Client: The target is a LytTR family DNA-binding domain-containing protein from Lunatimonas.

Its sequence: MKAESHIVLTQGNVYRRFFFNDLIFVKVTGYVLTCWLEGGEKYSLCRSLKCFKKSLPSEFIQINRSEIIHFEKILKFNKKSRVITLADQSKHKVSVRQIPVVLEAFRTKSYFA

The starting minibinder: QFYGYDWVFEIEKDDDGNRYVAGLFRRKGQRLREVNFQPPEFNKMSRKELTDFARILVRTVIQIEAEAEANQ

Predicted starting complex, target first:
């Protein structure tokens, strides 16, 4: 099955395409949802995390109340400290509730040596 | 002004008649950055409520930009 490679977001008269492979993580601060993209670009919109998550493919995993990350952009996960380091070197805390979800993603989507 | 950014915004309508926030901001010595927001429940807000909410949204984006810059 061929999955979509992008999503188009609209605000006012502006249409903005985002390729999922460029999206590193999404974070909600107050009423603002911000997409963090490869190359350091950010895009902000007024959207709930729950609603936005419905538009994302399965490689995106919610790791706490406010953040969804691209699993394949994880460089490091320390399960004791619950800290993920992403490809842009940003660090993100995984909630206790989401630890099993992150571990299952590693188990099913990764190559182990 | 907020975190050293100058900013303005307007409440505008898109071609379908839905209201949105059009905002511009820049930090001293940097180029303009543009934001457009359609707030939740914008059709139910008074102009004052929408203006107040728009101010919060723009300040939140500026805070995010300022914190990202400080961490580099």
């Amino acid at each position: 099955m061929k999955a979509e490679s992008h999503i188009v977001l609209t605000q006012g008269n502006v249409y903005r395409r985002f390729f999922f492979n460029d999206l590193i993580f999404v974070k909600v601060t107050g009423y603002v949802l911000t997409c963090w993209l490869e190359g350091g670009e950010k895009y902000s919109l007024c959207r709930s995390l729950k609603c936005f998550k419905k538009s994302l493919p399965s490689e995106f995993i919610q790791i706490n109340r406010s953040e969804i990350i691209h699993f394949e952009k994880i460089l490091k996960f320390n399960k004791k400290s619950r800290v993920i380091t992403l490809a842009d070197q940003s660090k993100h805390k995984v909630s206790v509730r989401q630890i099993p979800v992150v571990l299952e993603a590693f188990r099913t989507k990764s190559y182990f040596a | 002004q907020f975190y050293g950014y100058d900013w303005v915004f307007e409440i505008e309508k898109d071609d379908d008649g839905n209201r949105y926030v059009a905002g511009l901001f820049r930090r001293k010595g940097q180029r303009l950055r543009e934001v457009n927001f359609q707030p939740p429940e914008f059709n139910k807000m008074s102009r004052k409520e929408l203006t107040d909410f728009a101010r919060i949204l723009v300040r939140t984006v500026i805070q995010i930009e300022a914190e990202a810059e400080a961490n580099q």

Consultant: Every structure and outcome here is a computed prediction, with no binding measurements behind it.

Client: The first design is p.Phe37Met/p.Phe53Ile/p.Val61Ala. In the binder's third strand, Phe37 rests against target Val32, Ser44, Leu45 and Cys46. In its second helix, Phe53 meets target Tyr31 and Cys46, while Val61 grazes target Val32 and Ser44. How does it fare?

Consultant: It ranks worse than the start, with no reliable placement on the target. Shrinking three hydrophobic side chains may leave gaps, but none can be blamed individually.

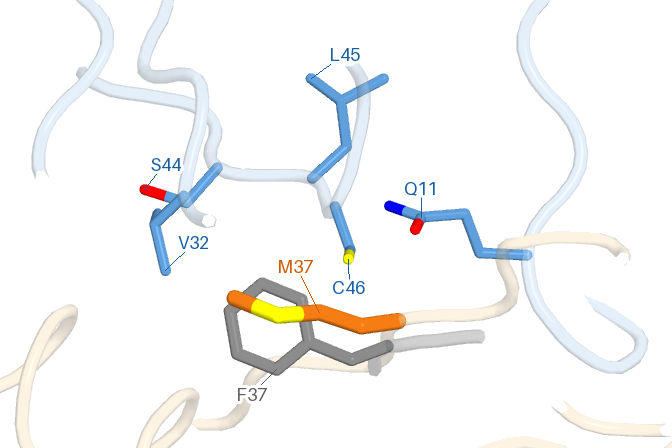
The p.Phe37Met change near target Val32, Ser44, Leaving aside Gln11, Leu45 and Cys46, with the old side chain gray, the new one orange and target residues blue. Only one of the repeated predictions is pictured each time, with dashes for its possible hydrogen bonds; the description keeps to bonds found in a majority of the models.

Client: What about p.Phe37Leu alone, replacing that ring against target Val32 and Ser44 through Cys46?

Consultant: The modelled interaction gets much stronger, making this the best design so far. Leu37 keeps those neighbours except Val32. Target Cys46 trades binder Phe53 for Leu57, and binder Asp15 adds packing and a hydrogen bond with target Asn13. A compact, branched hydrophobe probably fits here better than the ring.

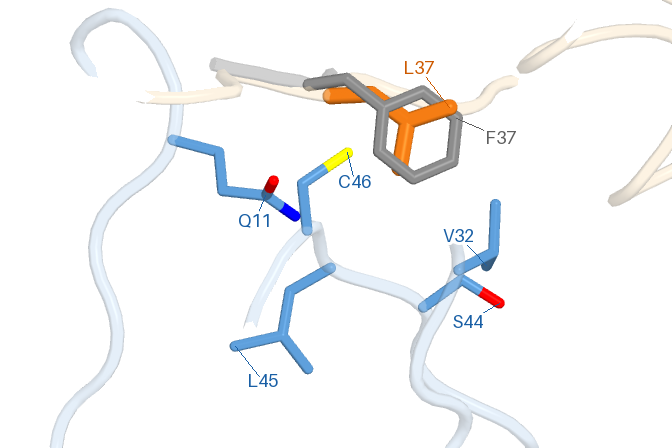
The p.Phe37Leu change beside target Val32, Ser44, Leu45 and Cys46.

Client: Building on Leu37, next is p.Tyr20Phe/p.Ile64Lys/p.Glu65Arg. Binder Tyr20 touches target Gly12, Ile64 meets target Thr29 and Trp36, and Glu65 forms a salt bridge with target Lys42.

Consultant: It ranks far lower, and its binding position is uncertain. Lysine puts charge into a packing site and arginine may repel target Lys42, though their effects aren't separated.

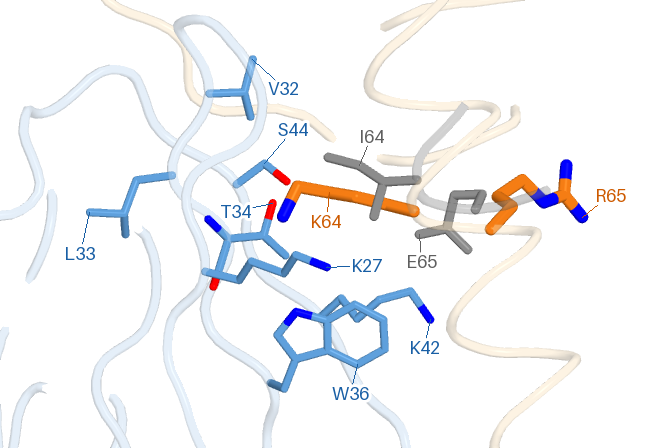
The p.Ile64Lys/p.Glu65Arg changes, overlaid on the earlier pose, near target Thr34, Trp36 and Lys42.

Client: And p.Ala68Gly, where the binder's second helix lies against target Trp36?

Consultant: That is predicted to diminish binding sharply, leaving no dependable pose. Glycine removes the methyl group touching the ring and may also loosen the helix.

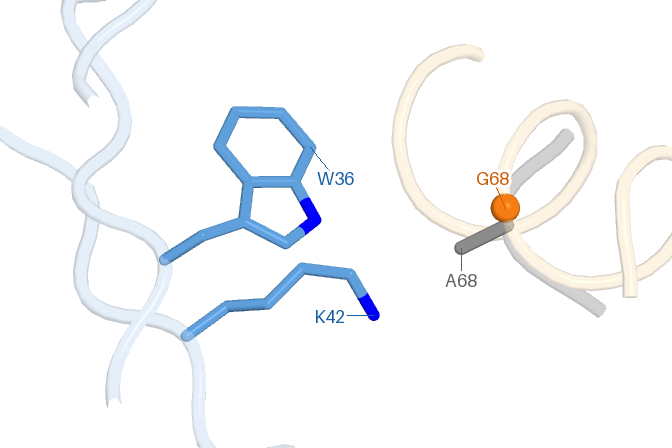
The p.Ala68Gly change beside target Trp36 and Lys42.

Client: How about p.Leu37Ser/p.Leu57Phe/p.Thr60Tyr? Binder Leu37 covers target Ser44 through Cys46, Leu57 touches that same cysteine, and Thr60 meets target Thr29 and Val32.

Consultant: This ranks far worse, and no clear arrangement emerges. Serine may sacrifice hydrophobic packing, while the two rings could crowd the helix face.

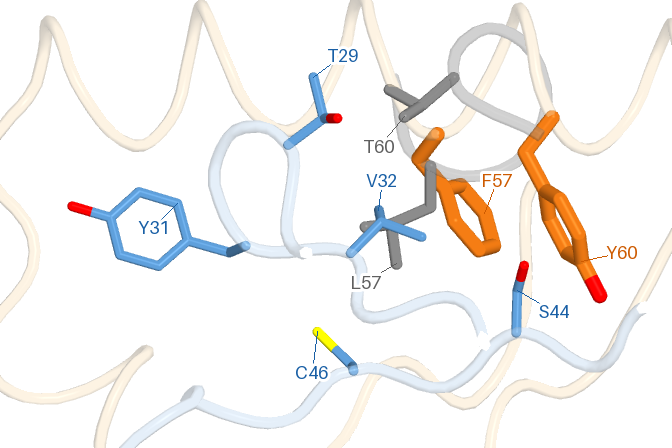
The p.Leu57Phe/p.Thr60Tyr changes near target Thr29, Tyr31, Val32 and Cys46.

Client: Then p.Tyr20Leu/p.Asn36Gln/p.Leu37Asn? Binder Tyr20 contacts target Gly12, Asn36 makes a backbone hydrogen bond to target Gln11, and Leu37 occupies its usual patch.

Consultant: The modelled interaction gets much weaker, with no trustworthy contacts to read. A polar amide replacing Leu37 is a plausible cause, but the other changes could contribute.

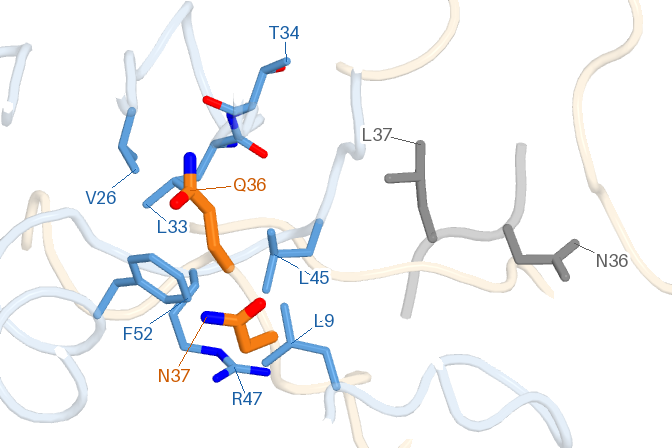
The p.Asn36Gln/p.Leu37Asn changes, overlaid on the earlier pose, with target Leu33, Thr34, Leu45 and Arg47.

Client: What does p.Asp15Asn do? This binder loop residue nestles against target Asn13, hydrogen bonding through both backbone and side chain.

Consultant: It ranks lower. Asparagine keeps the packing and backbone bond but loses the charge and side-chain bond. Those losses need not be the cause, so the reason stays open.

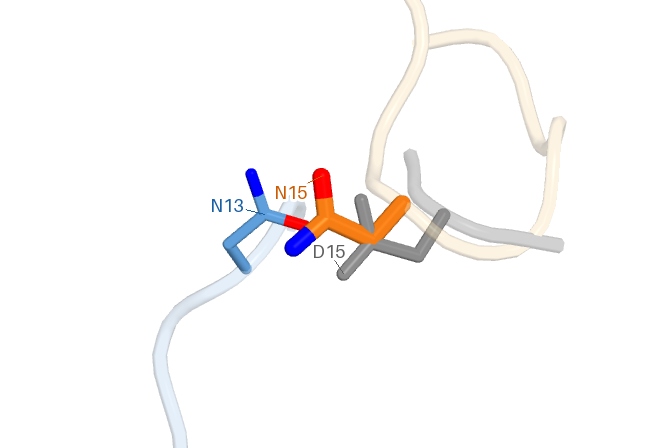
The p.Asp15Asn change beside target Asn13.

Client: Next is p.Thr51Asp, at a position in the binder's second helix with no lasting target contact.

Consultant: Predicted binding diminishes greatly. Aspartate makes no lasting contact either, so the contacts don't explain it. Its poor helix-forming tendency or added charge might matter.

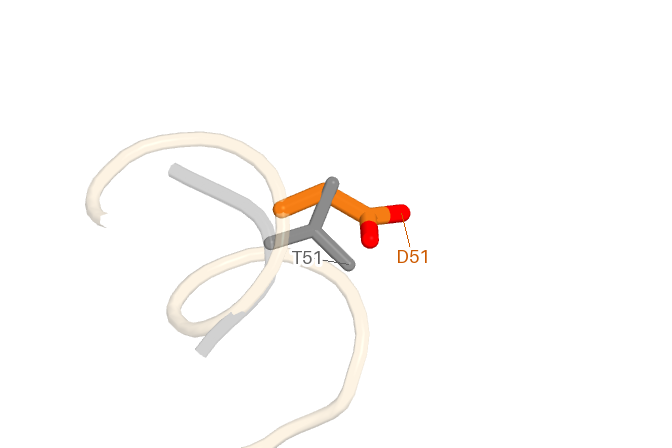
The p.Thr51Asp change, with no target residue close enough to show.

Client: And p.Lys13Arg/p.Pro39Thr/p.Glu65Tyr? Binder Lys13 has no steady partner, Pro39 touches target Cys46 from a loop, and Glu65 pairs with target Lys42.

Consultant: This is predicted to boost binding and becomes the best design so far. Arg13 remains unengaged, Thr39 keeps the cysteine contact, and Tyr65 lies against the lysine, replacing the salt bridge. Binder Val61 now settles against target Val32, and Ile64 gains target Thr34. Closer helix packing may explain the gain, though no single change can claim it.

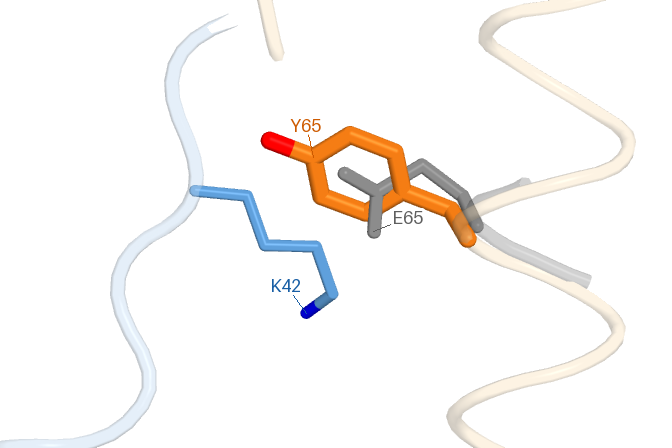
The p.Glu65Tyr change beside target Lys42.

Client: With those three carried forward, what about p.Asp15Gln, replacing the aspartate bonded to target Asn13?

Consultant: It ranks about the same and isn't kept. Glutamine retains only the backbone bond. The charge and side-chain bond therefore seem dispensable, leaving asparagine's lower rank unexplained.

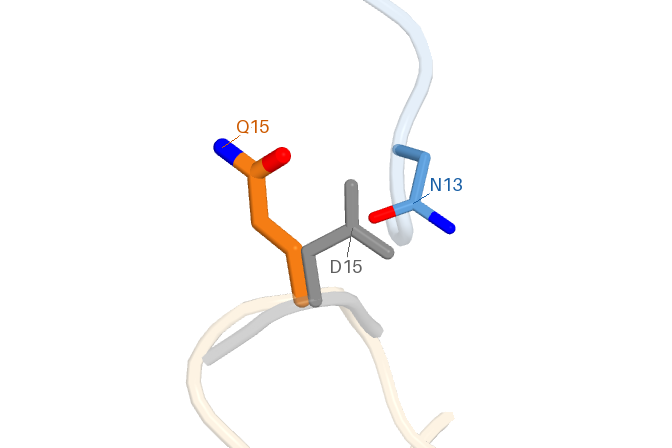
The p.Asp15Gln change next to target Asn13.

Client: What happens with p.Tyr20Trp, where the binder's second strand meets target Gly12?

Consultant: The modelled interaction holds roughly level, so tyrosine stays. Tryptophan reaches target Gln11, Gly12 and Val14, and binder Asn36 also gains that valine. However, packing disappears between binder Asp15 and target Asn13, and between binder Leu37 and target Ser44. Gains and losses may cancel.

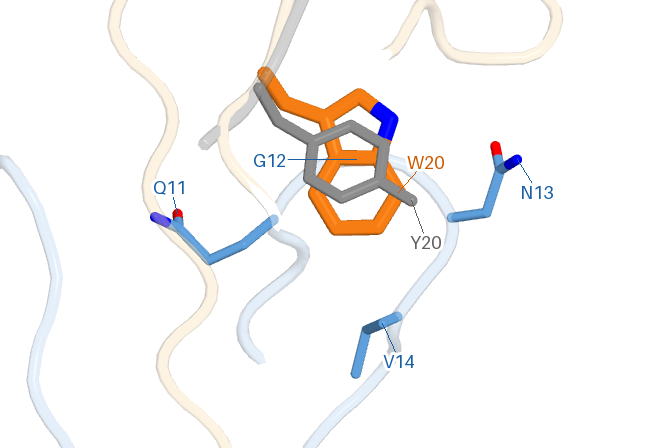
The p.Tyr20Trp change alongside target Gln11 through Val14.

Client: Next comes p.Lys28Pro/p.Ala54Gly/p.Ile62Val, at one loop and two helix positions, none consistently touching the target.

Consultant: The rank barely moves, and the changes aren't adopted. The replacements also make no steady contacts, which probably explains the tolerance.

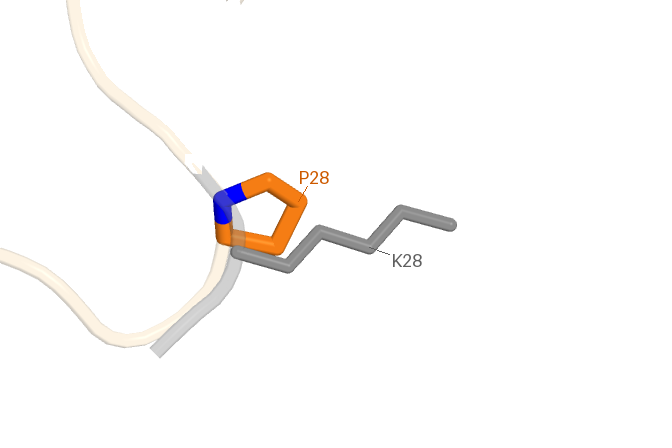
The p.Lys28Pro change, with no target residue nearby.

Client: How does p.Asp14Ala/p.Phe53Tyr/p.Leu57Phe do? Binder Asp14 touches target Gly12, Phe53 meets target Tyr31, and Leu57 spans target Tyr31 and Cys46.

Consultant: It ranks far worse, without a convincing docked position. Extra bulk may crowd target Tyr31, or trimming binder Asp14 may cost a useful contact.

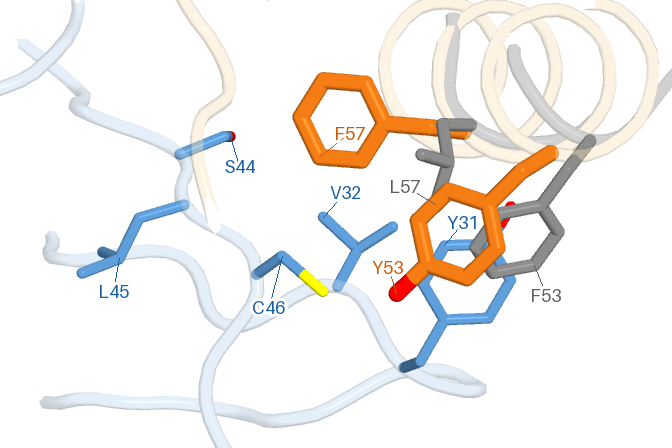
The p.Phe53Tyr/p.Leu57Phe changes near target Tyr31, Val32 and Cys46.

Client: And p.Arg13Lys/p.Lys28Pro/p.Ala54Gly, all at binder positions lacking a regular target partner?

Consultant: Predicted binding is essentially unchanged, so the best design so far stands. None of the new residues engages the target. This suggests that the earlier gain owes more to binder Thr39, Tyr65 or both than to Arg13.

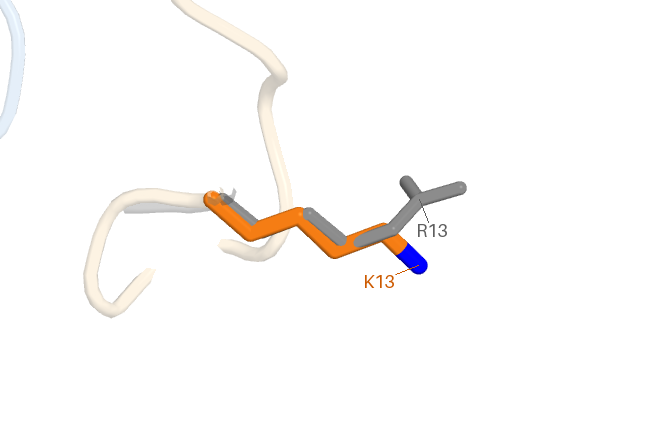
The p.Arg13Lys change, with no target residue within view.

Client: What about p.Asp14His, where the binder's first strand rests on target Gly12?

Consultant: The modelled interaction gets far weaker. Histidine hydrogen bonds to target Gly12's backbone and touches both it and Asn13. Yet binder Asp15, Gln38 and Leu57 lose packing with target Asn13, Gln11 and Tyr31, respectively. The larger side chain may gain local contacts by shifting the wider interface.

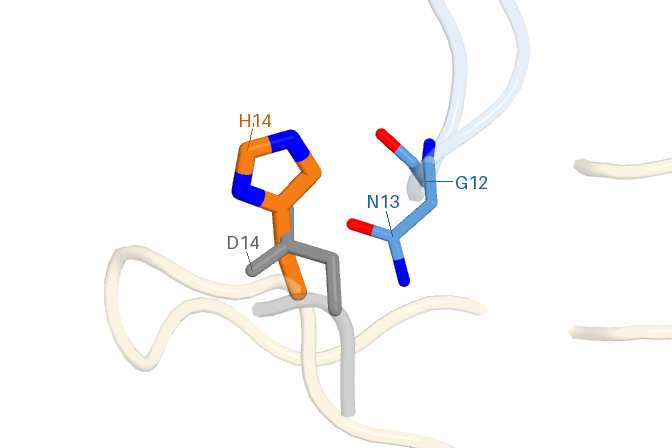
The p.Asp14His change beside target Gly12 and Asn13.

Client: Then p.Leu37Gln, replacing the leucine against target Ser44, Leu45 and Cys46?

Consultant: It ranks much lower. Glutamine instead hydrogen bonds to the backbone of target Thr29 and Tyr31 and touches target Val32. Binder Gln38 loses its backbone bond to target Gln11, while binder Ile64 and Ala68 leave target Thr34 and Trp36. Satisfying the amide seems to pull the binder out of position.

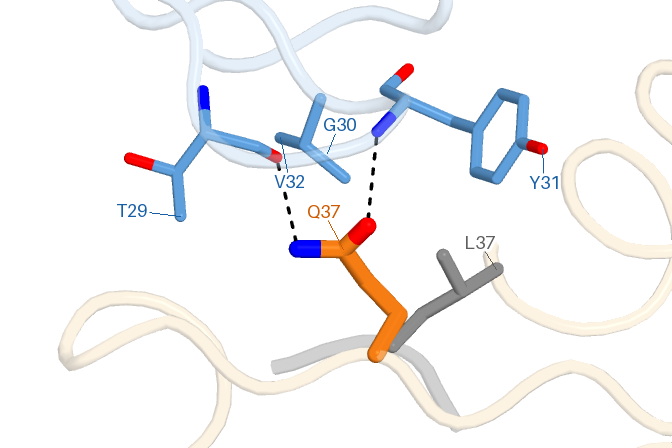
The p.Leu37Gln change near target Thr29 through Val32, with the old binder overlaid on the new pose.

Client: And p.Arg31Lys, at a binder loop position without a stable target contact?

Consultant: It ranks about level and isn't retained. Lysine preserves the charge and likewise stays unengaged, so the target probably sees little difference.

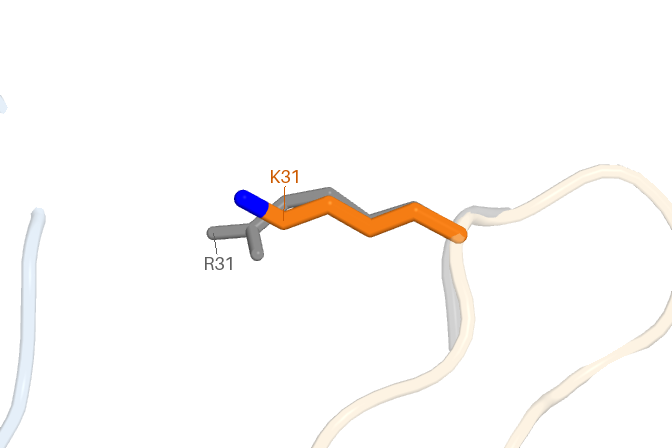
The p.Arg31Lys change, with no target residue near enough to draw.

Client: Which design is best overall?

Consultant: The one carrying p.Lys13Arg/p.Phe37Leu/p.Pro39Thr/p.Glu65Tyr. It ranks far better than the start, and its interface is confidently predicted.

Its sequence: QFYGYDWVFEIERDDDGNRYVAGLFRRKGQRLREVNLQTPEFNKMSRKELTDFARILVRTVIQIYAEAEANQ

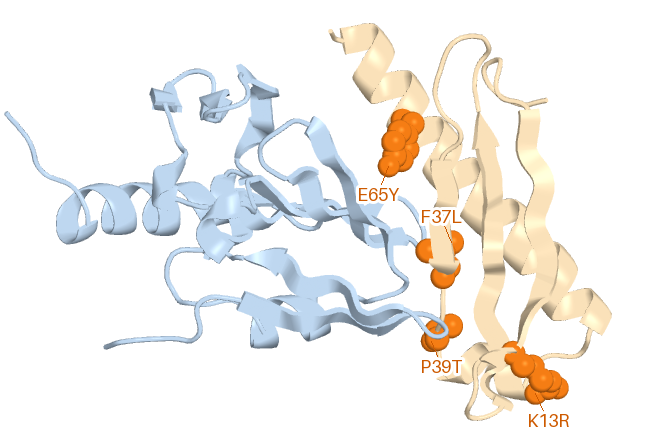
The final complex, with the target pale blue, the binder pale orange and side chains differing from the start as orange spheres.

Client: What does this target want from a binder?

Consultant: Most clearly, the predictions favor leucine at binder position 37, against target Ser44 through Cys46, over an aromatic ring or polar amide.

They also favor a close-fitting, largely hydrophobic helix face: Phe53 and Leu57 on target Tyr31, Thr60 and Val61 on target Val32, and Ile64 and Ala68 on target Trp36. Thr39 by target Cys46 and Tyr65 by target Lys42 are supported only in combination. Binder Asp14, Asp15, Tyr20, Asn36 and Gln38 hold target Gln11 through Asn13 by packing and hydrogen bonds, with glutamine tolerated at 15 and tryptophan at 20.

In the binder, the predictions argue against His14, Asn15, Asp51 and Gly68. Less certainly, since these come with other changes, they disfavor extra bulk at 53, 57 and 60 and positive charge at 64 and 65.